# Mutating a helical minibinder against a BLUF domain-containing protein

The site on this BLUF domain-containing protein from Gammaproteobacteria posed a problem of mixed chemistry. Its helices and loops placed nonpolar side chains among both acidic and basic ones, so a binder had to cover greasy surface while leaving the neighbouring charges either a partner or access to water. The starting design was a 63-residue minibinder with three helices.

Target sequence: MPLCAIAYVSDVAGPLSAAHLDALVEDAIRFNSLAGVTGVLLYDGSRFLQYFEGPDDGVSAVHERVLQARSHRAIQKLGHARVPQRYFPYWSMRWLGVEPTQIAGLSAGDWEAFADRILGGPPVDSAMERLMRFVAPHLPERAGVQQTRSSAE

Starting binder sequence: MSEEEKQLEKKLKRYNKIFQKYEKRGIGEEDEKFLKFRKEERELLKRLWKYYKENPEKYKYGL

A model of the two together, with the target as the first chain:
């Protein structure tokens, strides 16, 4: 199945408690799960950085919703590319608190190398590698044992 | 939530389970059955998104 991904950075529109952020993410989980989209959201108190992935039509629908959302403004797309697999298949959306320097570093990263992992490109300095390294401590404990067995239905 | 919306979400959830299995097996656009399911799912998703856009107060645009 062809998969694509989008990453963006944005400014949070107003004061945001953890409870308010949880509510926004729960709403995103509902829509993203129906669209077949998985991803992560980073929040540093003033900015969002979000990465999401899935089938083209699902990613397009989620992206349109992101662009119309009132929770943020000044949305800057960082990357949009085909990907060989899901990098965060675990969550329809998961938010993580980060330091402002982490979002700044990712925003300034090389998102043009976004899909280089497909072709065995340079391994270490891509923004995607930095994102994966940041998220790694938060993965479910069984994440390295990815399921190849089918679910019963 | 309306009955139509509930049925739409139920169908989308079922299709996403099917696609997760296809994805894990590496089945894609070469498969005629996969393509049929993708077309059907795409139409359902368009209807869902239209419903959300027409009811913004109800669905709290998140992210």
């Amino acid at each position: 199945m062809p998969l694509c991904a989008i990453a963006y950075v944005s400014d949070v529109a107003g004061p945001l408690s953890a409870a308010h952020l949880d509510a926004l993410v729960e709403d995103a989980i509902r829509f993203n799960s129906l669209a077949g989209v998985t991803g992560v959201l980073l929040y540093d108190g003033s900015r969002f950085l979000q990465y999401f992935e899935g089938p083209d039509d699902g990613v397009s629908a989620v992206h349109e919703r992101v662009l119309q959302a009132r929770s943020h403004r000044a949305i800057q797309k960082l990357g949009h590319a085909r990907v060989p697999q899901r990098y965060f298949p675990y969550w329809s959306m998961r938010w993580l608190g980060v330091e402002p320097t982490q979002i700044a570093g990712l925003s300034a990263g090389d998102w043009e190398a976004f899909a280089d992992r497909i072709l065995g490109g340079p391994p270490v300095d891509s923004a995607m590698e930095r994102l994966m390294r940041f998220v790694a401590p938060h993965l479910p404990e069984r994440a390295g044992v990815q399921q190849t067995r089918s679910s019963a239905e | 939530m309306s009955e139509e919306e509930k049925q739409l979400e139920k169908k989308l959830k079922r299709y996403n389970k099917i696609f997760q299995k296809y994805e894990k097996r590496g089945i894609g656009e070469e498969d005629e059955k996969f393509l049929k399911f993708r077309k059907e799912e795409r139409e359902l998703l368009k209807r869902l998104w239209k419903y959300y856009k027409e009811n913004p107060e109800k669905y709290k645009y998140g992210l």

All structures were computed, and every verdict on binding came from a prediction rather than a measurement. Each candidate was built on and compared with the reference, meaning the best design up to that point.

## Candidate 1: N16Y

Asn16, in the binder's first helix, hydrogen-bonded to the target backbone at Ser33 and Leu34. The N16Y variant's predicted affinity sank below that of the reference, and the mutation was dropped. No reliable binding arrangement emerged, so lost hydrogen bonds and a poor fit for tyrosine were only possible explanations.

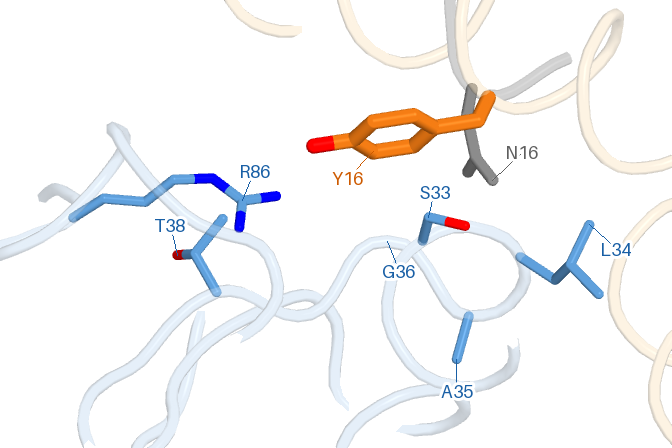
N16Y, with the old side chain in gray, the new one in orange and target residues, including Ser33, Leu34 and Arg86, in blue. The close-ups each come from a single predicted structure, whose polar contacts are dashed; the text follows the consensus of the predictions, so the two can differ.

## Candidate 2: E9M and I27L

Binder Glu9, in the first helix, formed a salt bridge with target Arg30 and rested against target Leu34, while binder Ile27, in a loop, grazed target Met1. The E9M/I27L variant was predicted to lose a great deal of affinity and was set aside. Its position on the target was uncertain. Methionine could not replace the salt bridge, but the two mutations were not separated.

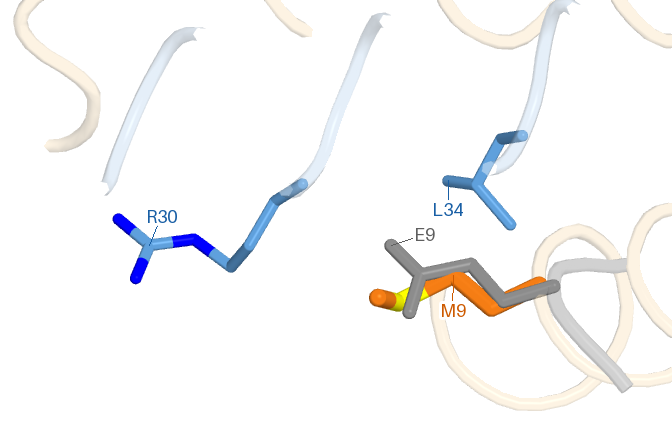
E9M beside target Arg30 and Leu34.

## Candidate 3: E9Y

E9Y alone put an aromatic ring in place of the binder glutamate that met target Arg30 and Leu34. The modelled grip was far looser than before, and Glu9 stayed. Although there was no dependable structure to inspect, changing this position was enough to cause a large loss, plausibly because target Arg30 no longer had this acidic partner.

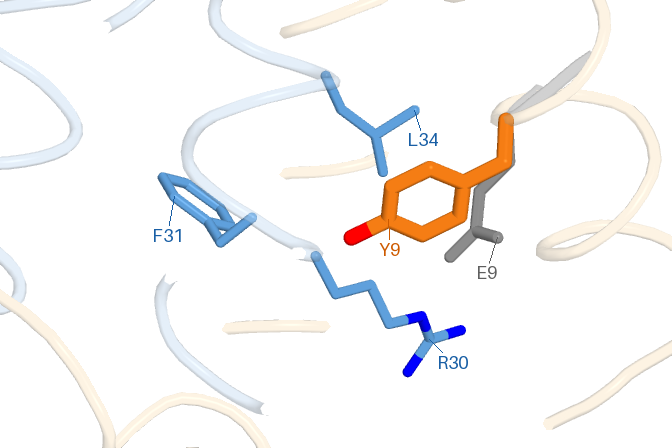
E9Y, overlaid on the earlier design's pose, with target Arg30, Phe31 and Leu34.

## Candidate 4: K21I and L63F

Lys21, in the binder's first helix, had no lasting contact with the target, whereas its terminal Leu63 nestled against target Leu41, Phe48 and His72. The K21I/L63F variant's predicted affinity stayed about level with the reference, which was retained.

Binder Ile21 also found no steady partner. Binder Phe63 kept target Leu41 and Phe48 and exchanged His72 for Leu24, Val25 and Ala28. This nonpolar patch seemed to have room for a ring, though the pair brought no net benefit.

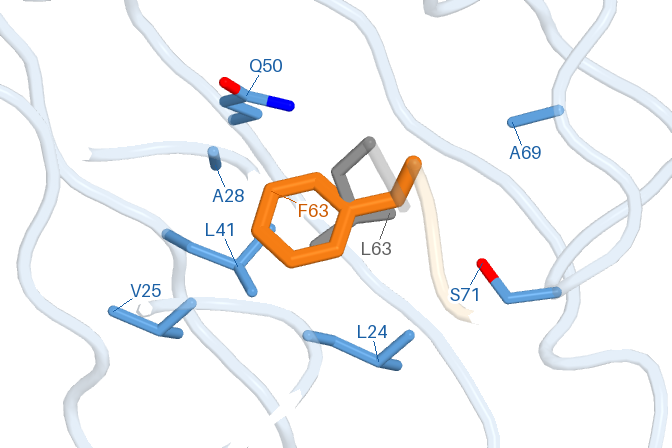
L63F among target Leu24, Val25, Ala28 and Leu41.

## Candidate 5: E9R and L63I

E9R reversed the binder charge facing target Arg30, and L63I moved the branch point of the side chain lying on target Leu41, Phe48 and His72. The variant was expected to lose much of its affinity and was discarded. It could not be placed with confidence. Repulsion between the arginines was a reasonable suspect, with the isoleucine's share unknown.

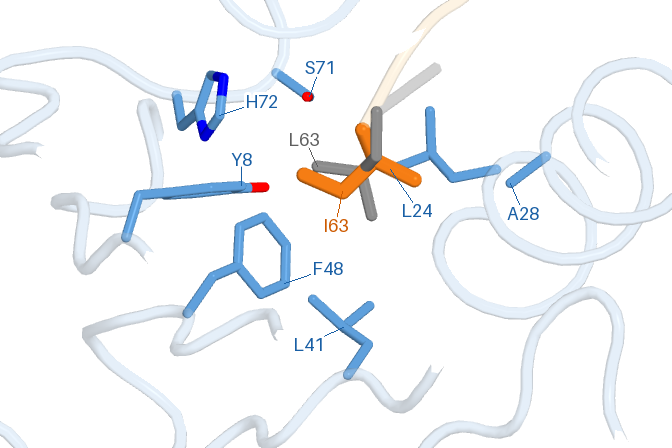
L63I with target Leu24, Leu41, Phe48 and His72.

## Candidate 6: E9D and L63E

E9D shortened the binder acid paired with target Arg30, while L63E put a carboxylate where leucine had met target Leu41 and Phe48. The computed grip was much looser, and neither mutation was kept. The complex was poorly defined. Aspartate may have fallen short of the arginine, and a charge would be costly to bury in a nonpolar patch, so either change could have been responsible.

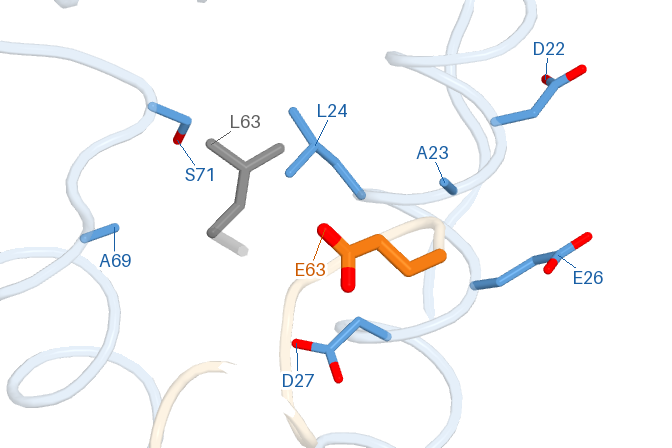
L63E, overlaid on the earlier design's pose, near target Leu24, Glu26 and Asp27.

## Candidate 7: F34I

Phe34, in the binder's second helix, lay against target Met1. The F34I variant's predicted affinity fell far below the reference, so the phenylalanine remained. No trustworthy pose was obtained. Aromatic faces pair well with methionine, and the smaller, β-branched isoleucine may have lost that fit or unsettled the helix.

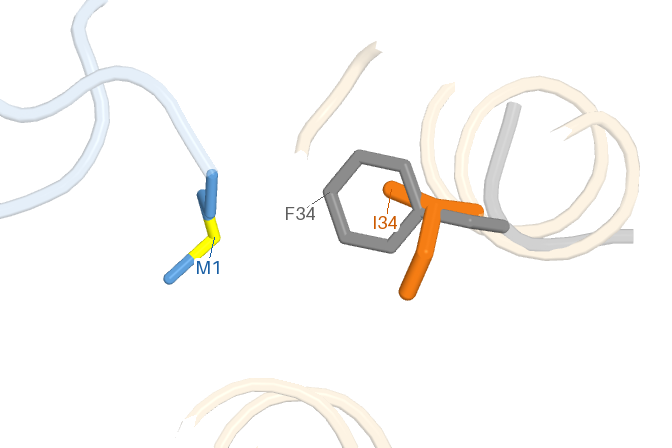
F34I, overlaid on the earlier design's pose, beside target Met1.

## Candidate 8: E9T and K17Y

Both mutations fell in the binder's first helix, where Glu9 engaged target Arg30 and Leu34 and Lys17 had no regular partner. The E9T/K17Y variant was predicted to lose affinity heavily and was dropped. Its binding mode was unresolved. The tyrosine's effect could not be separated, but every candidate that replaced Glu9 had fared badly, consistent with a need for both its charge and its reach.

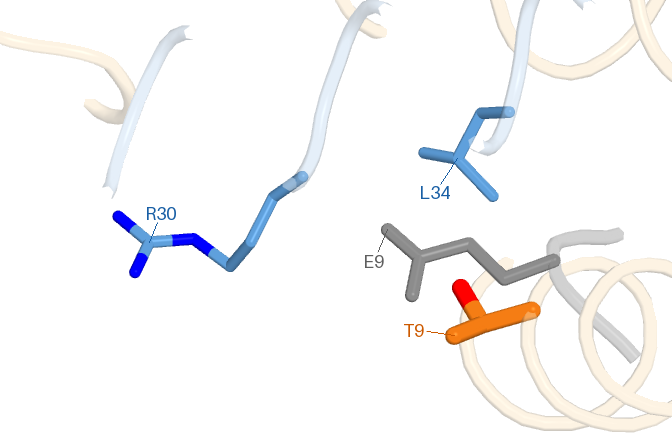
E9T next to target Arg30 and Leu34.

## Candidate 9: K53N and G62Q

Binder Lys53, in the second helix, formed a salt bridge with target Glu64, and the backbone of binder Gly62, in the tail, hydrogen-bonded to target Asp27 and Ser71. The K53N/G62Q variant's modelled grip was looser than before, and the reference stood. The structure was too uncertain to show why. Asparagine removed a charge, and glutamine may have restricted a backbone shape that glycine allowed.

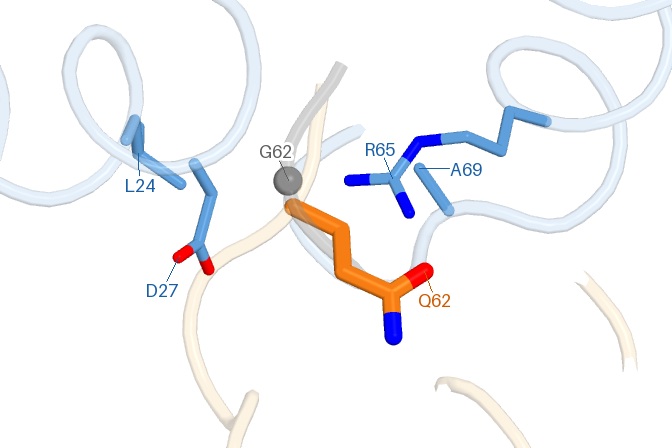
G62Q with target Leu24, Asp27, Arg65 and Ala69.

## Candidate 10: L45F

Leu45, in the binder's second helix, sat on target Ala35 and Ala61. The L45F variant's predicted affinity rose far above that of the starting design, and it became the reference.

The ring kept both alanines and also reached target Phe31, Leu34 and Asp57. Small side chains leave hollows between larger neighbours, and phenylalanine probably filled this one more completely. The binder also shifted: its Glu23 gained contacts with target Pro89, Tyr90 and Arg142, while its Glu5, Lys13 and Asn16 lost their links to target Arg30, Leu34 and Ser33, respectively.

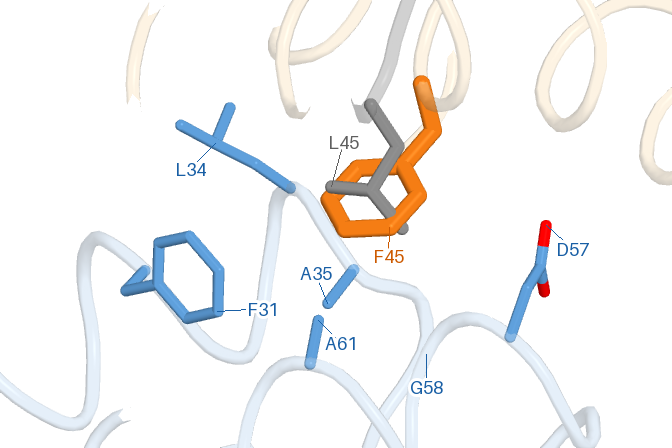
L45F among target Phe31, Leu34, Ala35, Asp57 and Ala61.

## Candidate 11: W49V

One helical turn further along, binder Trp49 covered target Phe31, Ala61, Glu64 and Arg65. The W49V variant was predicted to gain affinity, and it became the reference, with L45F retained.

Valine only brushed target Ala61, so its own contacts did not explain the gain. The binder moved again, restoring the packing of its Lys13 on target Leu34 and the hydrogen bonds from its Asn16 to the target backbone. Binder Leu12 left target Leu34, and binder Glu23 left target Pro89 and Tyr90. Removing a bulky indole beside the new phenylalanine may have let the helices settle more comfortably.

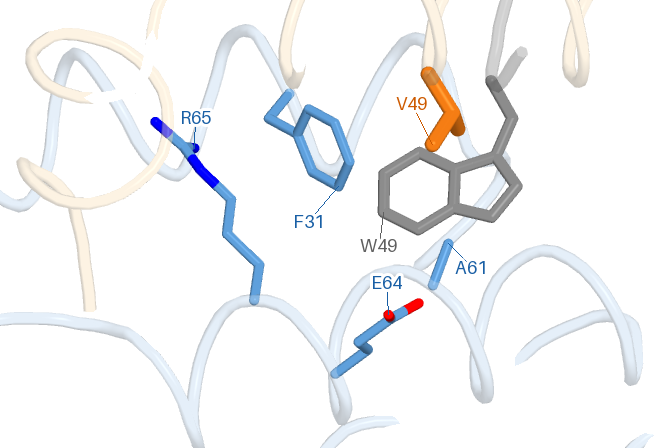
W49V facing target Phe31, Ala61, Glu64 and Arg65.

## Candidate 12: R42K

Binder Arg42, in the second helix, formed a salt bridge with target Asp56. The R42K variant's computed grip was looser than before, and arginine was kept. Lysine lay against target Asp57 without making the bridge, and binder Phe45 lost touch with target Leu34 and Ala61. New salt bridges elsewhere did not compensate, suggesting that arginine's length and broad guanidinium group mattered beyond its charge.

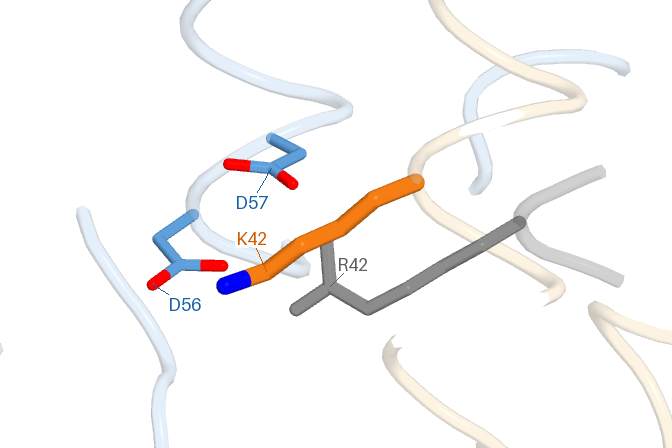
R42K beside target Asp56 and Asp57.

## Candidate 13: R38N

Arg38, on the same binder helix, bridged to target Asp56 and Asp57 and leaned on target Met1. The R38N variant's predicted affinity sank far below the reference, and the mutation was rejected. Asparagine kept only the Met1 contact, and binder Arg42 lost its own bridge to target Asp56. A short, neutral side chain apparently could not hold the helix against this acidic pair.

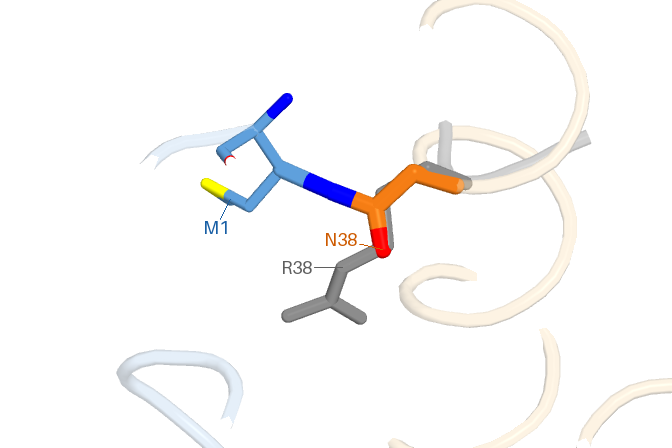
R38N beside target Met1, with the earlier binder overlaid on the variant's pose.

## Candidate 14: E41V and K60F

Both binder residues sat near like charges. Glu41, in the second helix, was close to target Asp57, while Lys60, in the third, lay along target Gln68 and Arg70 and shared a backbone hydrogen bond with the latter. The E41V/K60F variant was expected to lose affinity by a wide margin and was not kept.

Binder Val41 made no steady contact. Binder Phe60 relocated to target Ala23, Leu24 and Asp27, its backbone now bonding to target Arg65, and the bridge from binder Arg42 to target Asp56 disappeared. Any relief of repulsion seemed outweighed by the rearrangement, though neither mutation was tested alone.

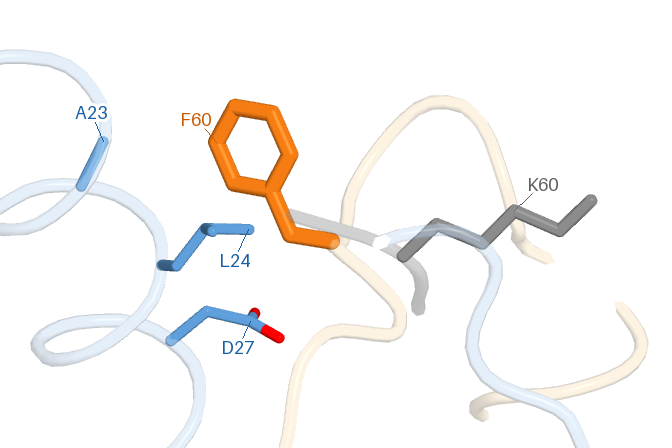
K60F with target Ala23, Leu24 and Asp27, the earlier binder overlaid on the variant's pose.

## Candidate 15: N16F

Binder Asn16 hydrogen-bonded to the target backbone at Ser33 and Leu34, as it had at the start. The N16F variant's modelled grip was about as tight as before, and the reference was unchanged.

The ring spread over target Ser33, Gly36 and Arg86, perhaps trading hydrogen bonds for packing of similar worth. Ring size alone therefore seemed a poor explanation for the N16Y result. The difference could have lain in tyrosine's hydroxyl or in the mutations acquired since.

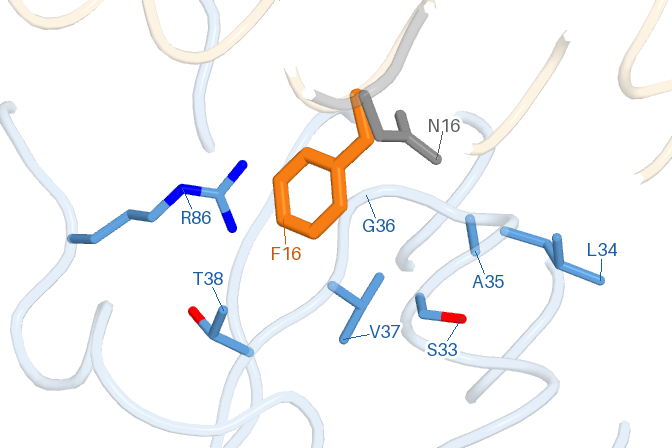
N16F near target Ser33, Leu34, Gly36 and Arg86.

## Candidate 16: Y52L and K60R

Binder Tyr52, in the second helix, rested on target Phe31 and Arg65, and binder Lys60 ran alongside target Gln68 and Arg70. The Y52L/K60R variant's predicted affinity dropped far below the reference, and the pair was discarded.

Binder Leu52 touched target Phe31, Glu64 and Arg65, and binder Arg60 held on to target Arg70. However, binder Phe45 and Leu48 both lost target Leu34. Removing the tyrosine ring may have disturbed the central packing, although this candidate alone could not assign the blame.

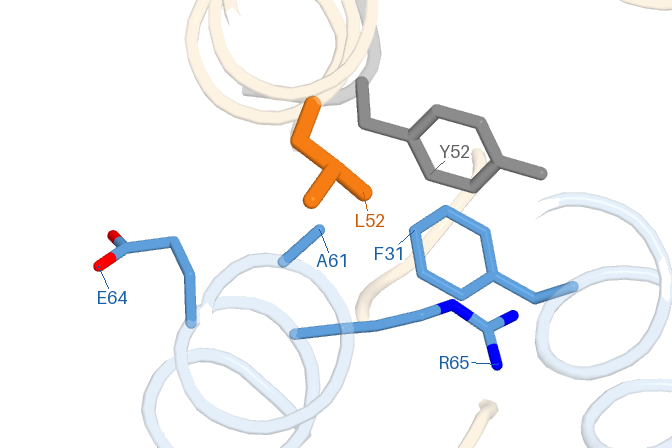
Y52L with target Phe31, Glu64 and Arg65, the earlier binder overlaid on the variant's pose.

## Candidate 17: Q20R and K60R

Gln20, in the binder's first helix, had no persistent target contact, while binder Lys60 met target Gln68 and Arg70. The Q20R/K60R variant was predicted to gain affinity, and both mutations joined the reference.

Binder Arg20 lay against target Arg86 and hydrogen-bonded to the backbone of target Pro89. Binder Arg60 preserved the lysine's contacts and added a hydrogen bond to the backbone of target Gln68. Each sat near a target arginine, so packing and hydrogen bonding presumably outweighed the repulsion. The gain could be credited only to the pair.

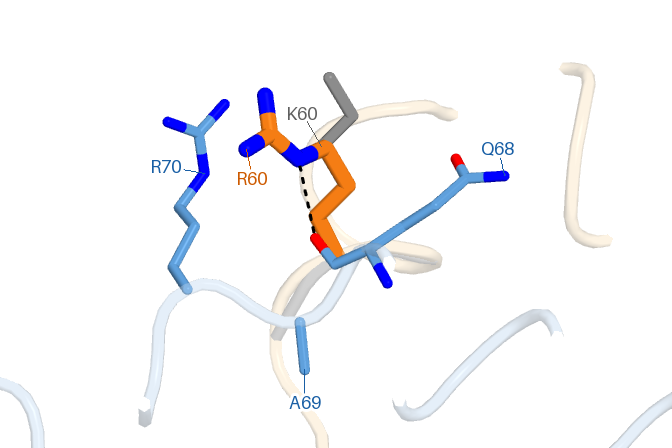
K60R alongside target Gln68, Ala69 and Arg70.

## Candidate 18: F19I and L48Y

Binder Phe19, in the first helix, covered target Met1, Leu3 and Pro55, and binder Leu48, in the second, touched target Leu34. The F19I/L48Y variant's computed grip was far looser, and the reference was retained.

Binder Tyr48 reached target Phe31 as well as Leu34, but binder Ile19 had no lasting contact, and binder Glu23 stopped packing against target Met1 and Arg86. Uncovering the patch at the target's N-terminus was a plausible cause, though a cost from the tyrosine could not be excluded.

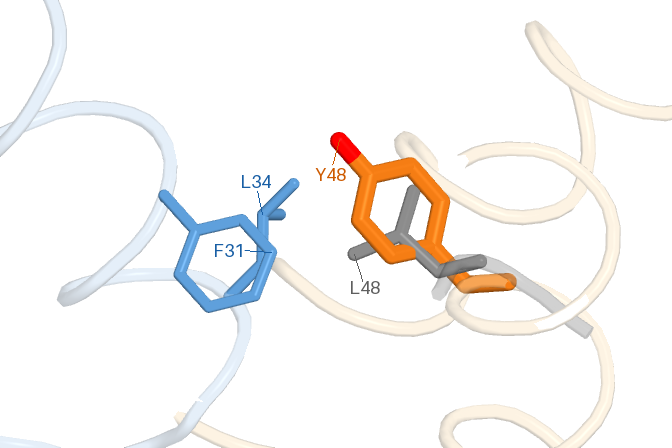
L48Y beside target Phe31 and Leu34.

## Candidate 19: Y52I

Y52I alone replaced the binder ring resting on target Phe31 and Arg65. The variant's predicted affinity sank far below the reference, so tyrosine stayed.

Isoleucine touched target Phe31 and Glu64 but missed Arg65. Binder Phe45 again lost target Leu34, and binder Arg20 lost its hydrogen bond to target Pro89. Together with the Y52L candidate, this suggested that the tyrosine helped seat the second helix in a way that smaller aliphatic groups did not.

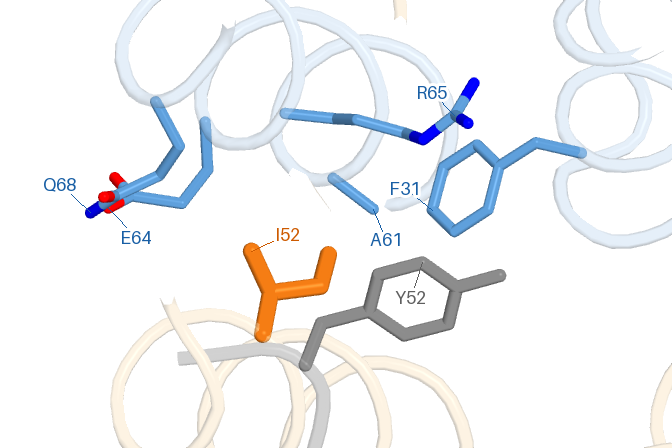
Y52I with target Phe31, Glu64 and Arg65, the earlier binder overlaid on the variant's pose.

## The resulting design

The best design was candidate 17, carrying Q20R, L45F, W49V and K60R. Its interface was modelled with confidence, and its predicted binding was far stronger than that of the starting design.

Final binder sequence: MSEEEKQLEKKLKRYNKIFRKYEKRGIGEEDEKFLKFRKEERELFKRLVKYYKENPEKYRYGL

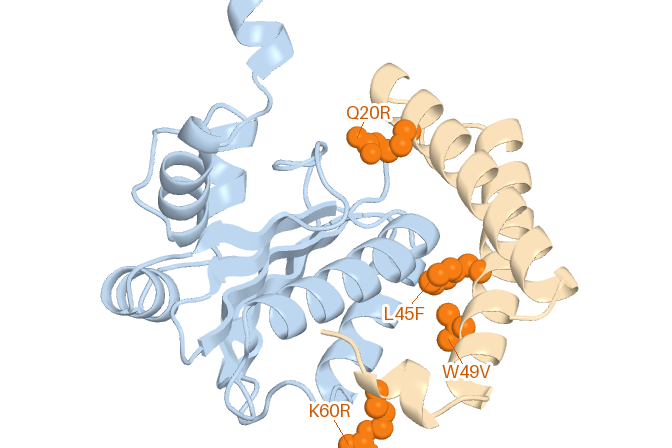
The whole final complex, with the target in pale blue, the binder in pale orange and the side chains that differ from the start as orange spheres.

## What this target wanted from a binder

The predictions favored aromatic side chains in particular places. At the centre, binder Phe45 covered the surface around target Ala35 and Ala61, and binder Tyr52 lay on target Phe31 and Arg65. Between them, at binder position 49, valine did better than tryptophan despite touching less. The target's N-terminus was best served by binder Phe34 and, less certainly, Phe19, while the tail appeared to accept leucine or phenylalanine at binder position 63.

Around that core, the predictions favored long, charged side chains: binder Glu9 for target Arg30, and binder Arg38 and Arg42 for the acidic patch of target Asp56 and Asp57. Arginines at binder positions 20 and 60, which reached the target backbone, were favored as a pair.

The changes to avoid, by these predictions, were replacing binder Glu9, shortening the arginines at the acidic patch and exchanging the rings at binder positions 34 and 52 for isoleucine. Nor was a nearby like charge sufficient reason to make a residue nonpolar, since the favored design kept Glu41 and a basic side chain at position 60.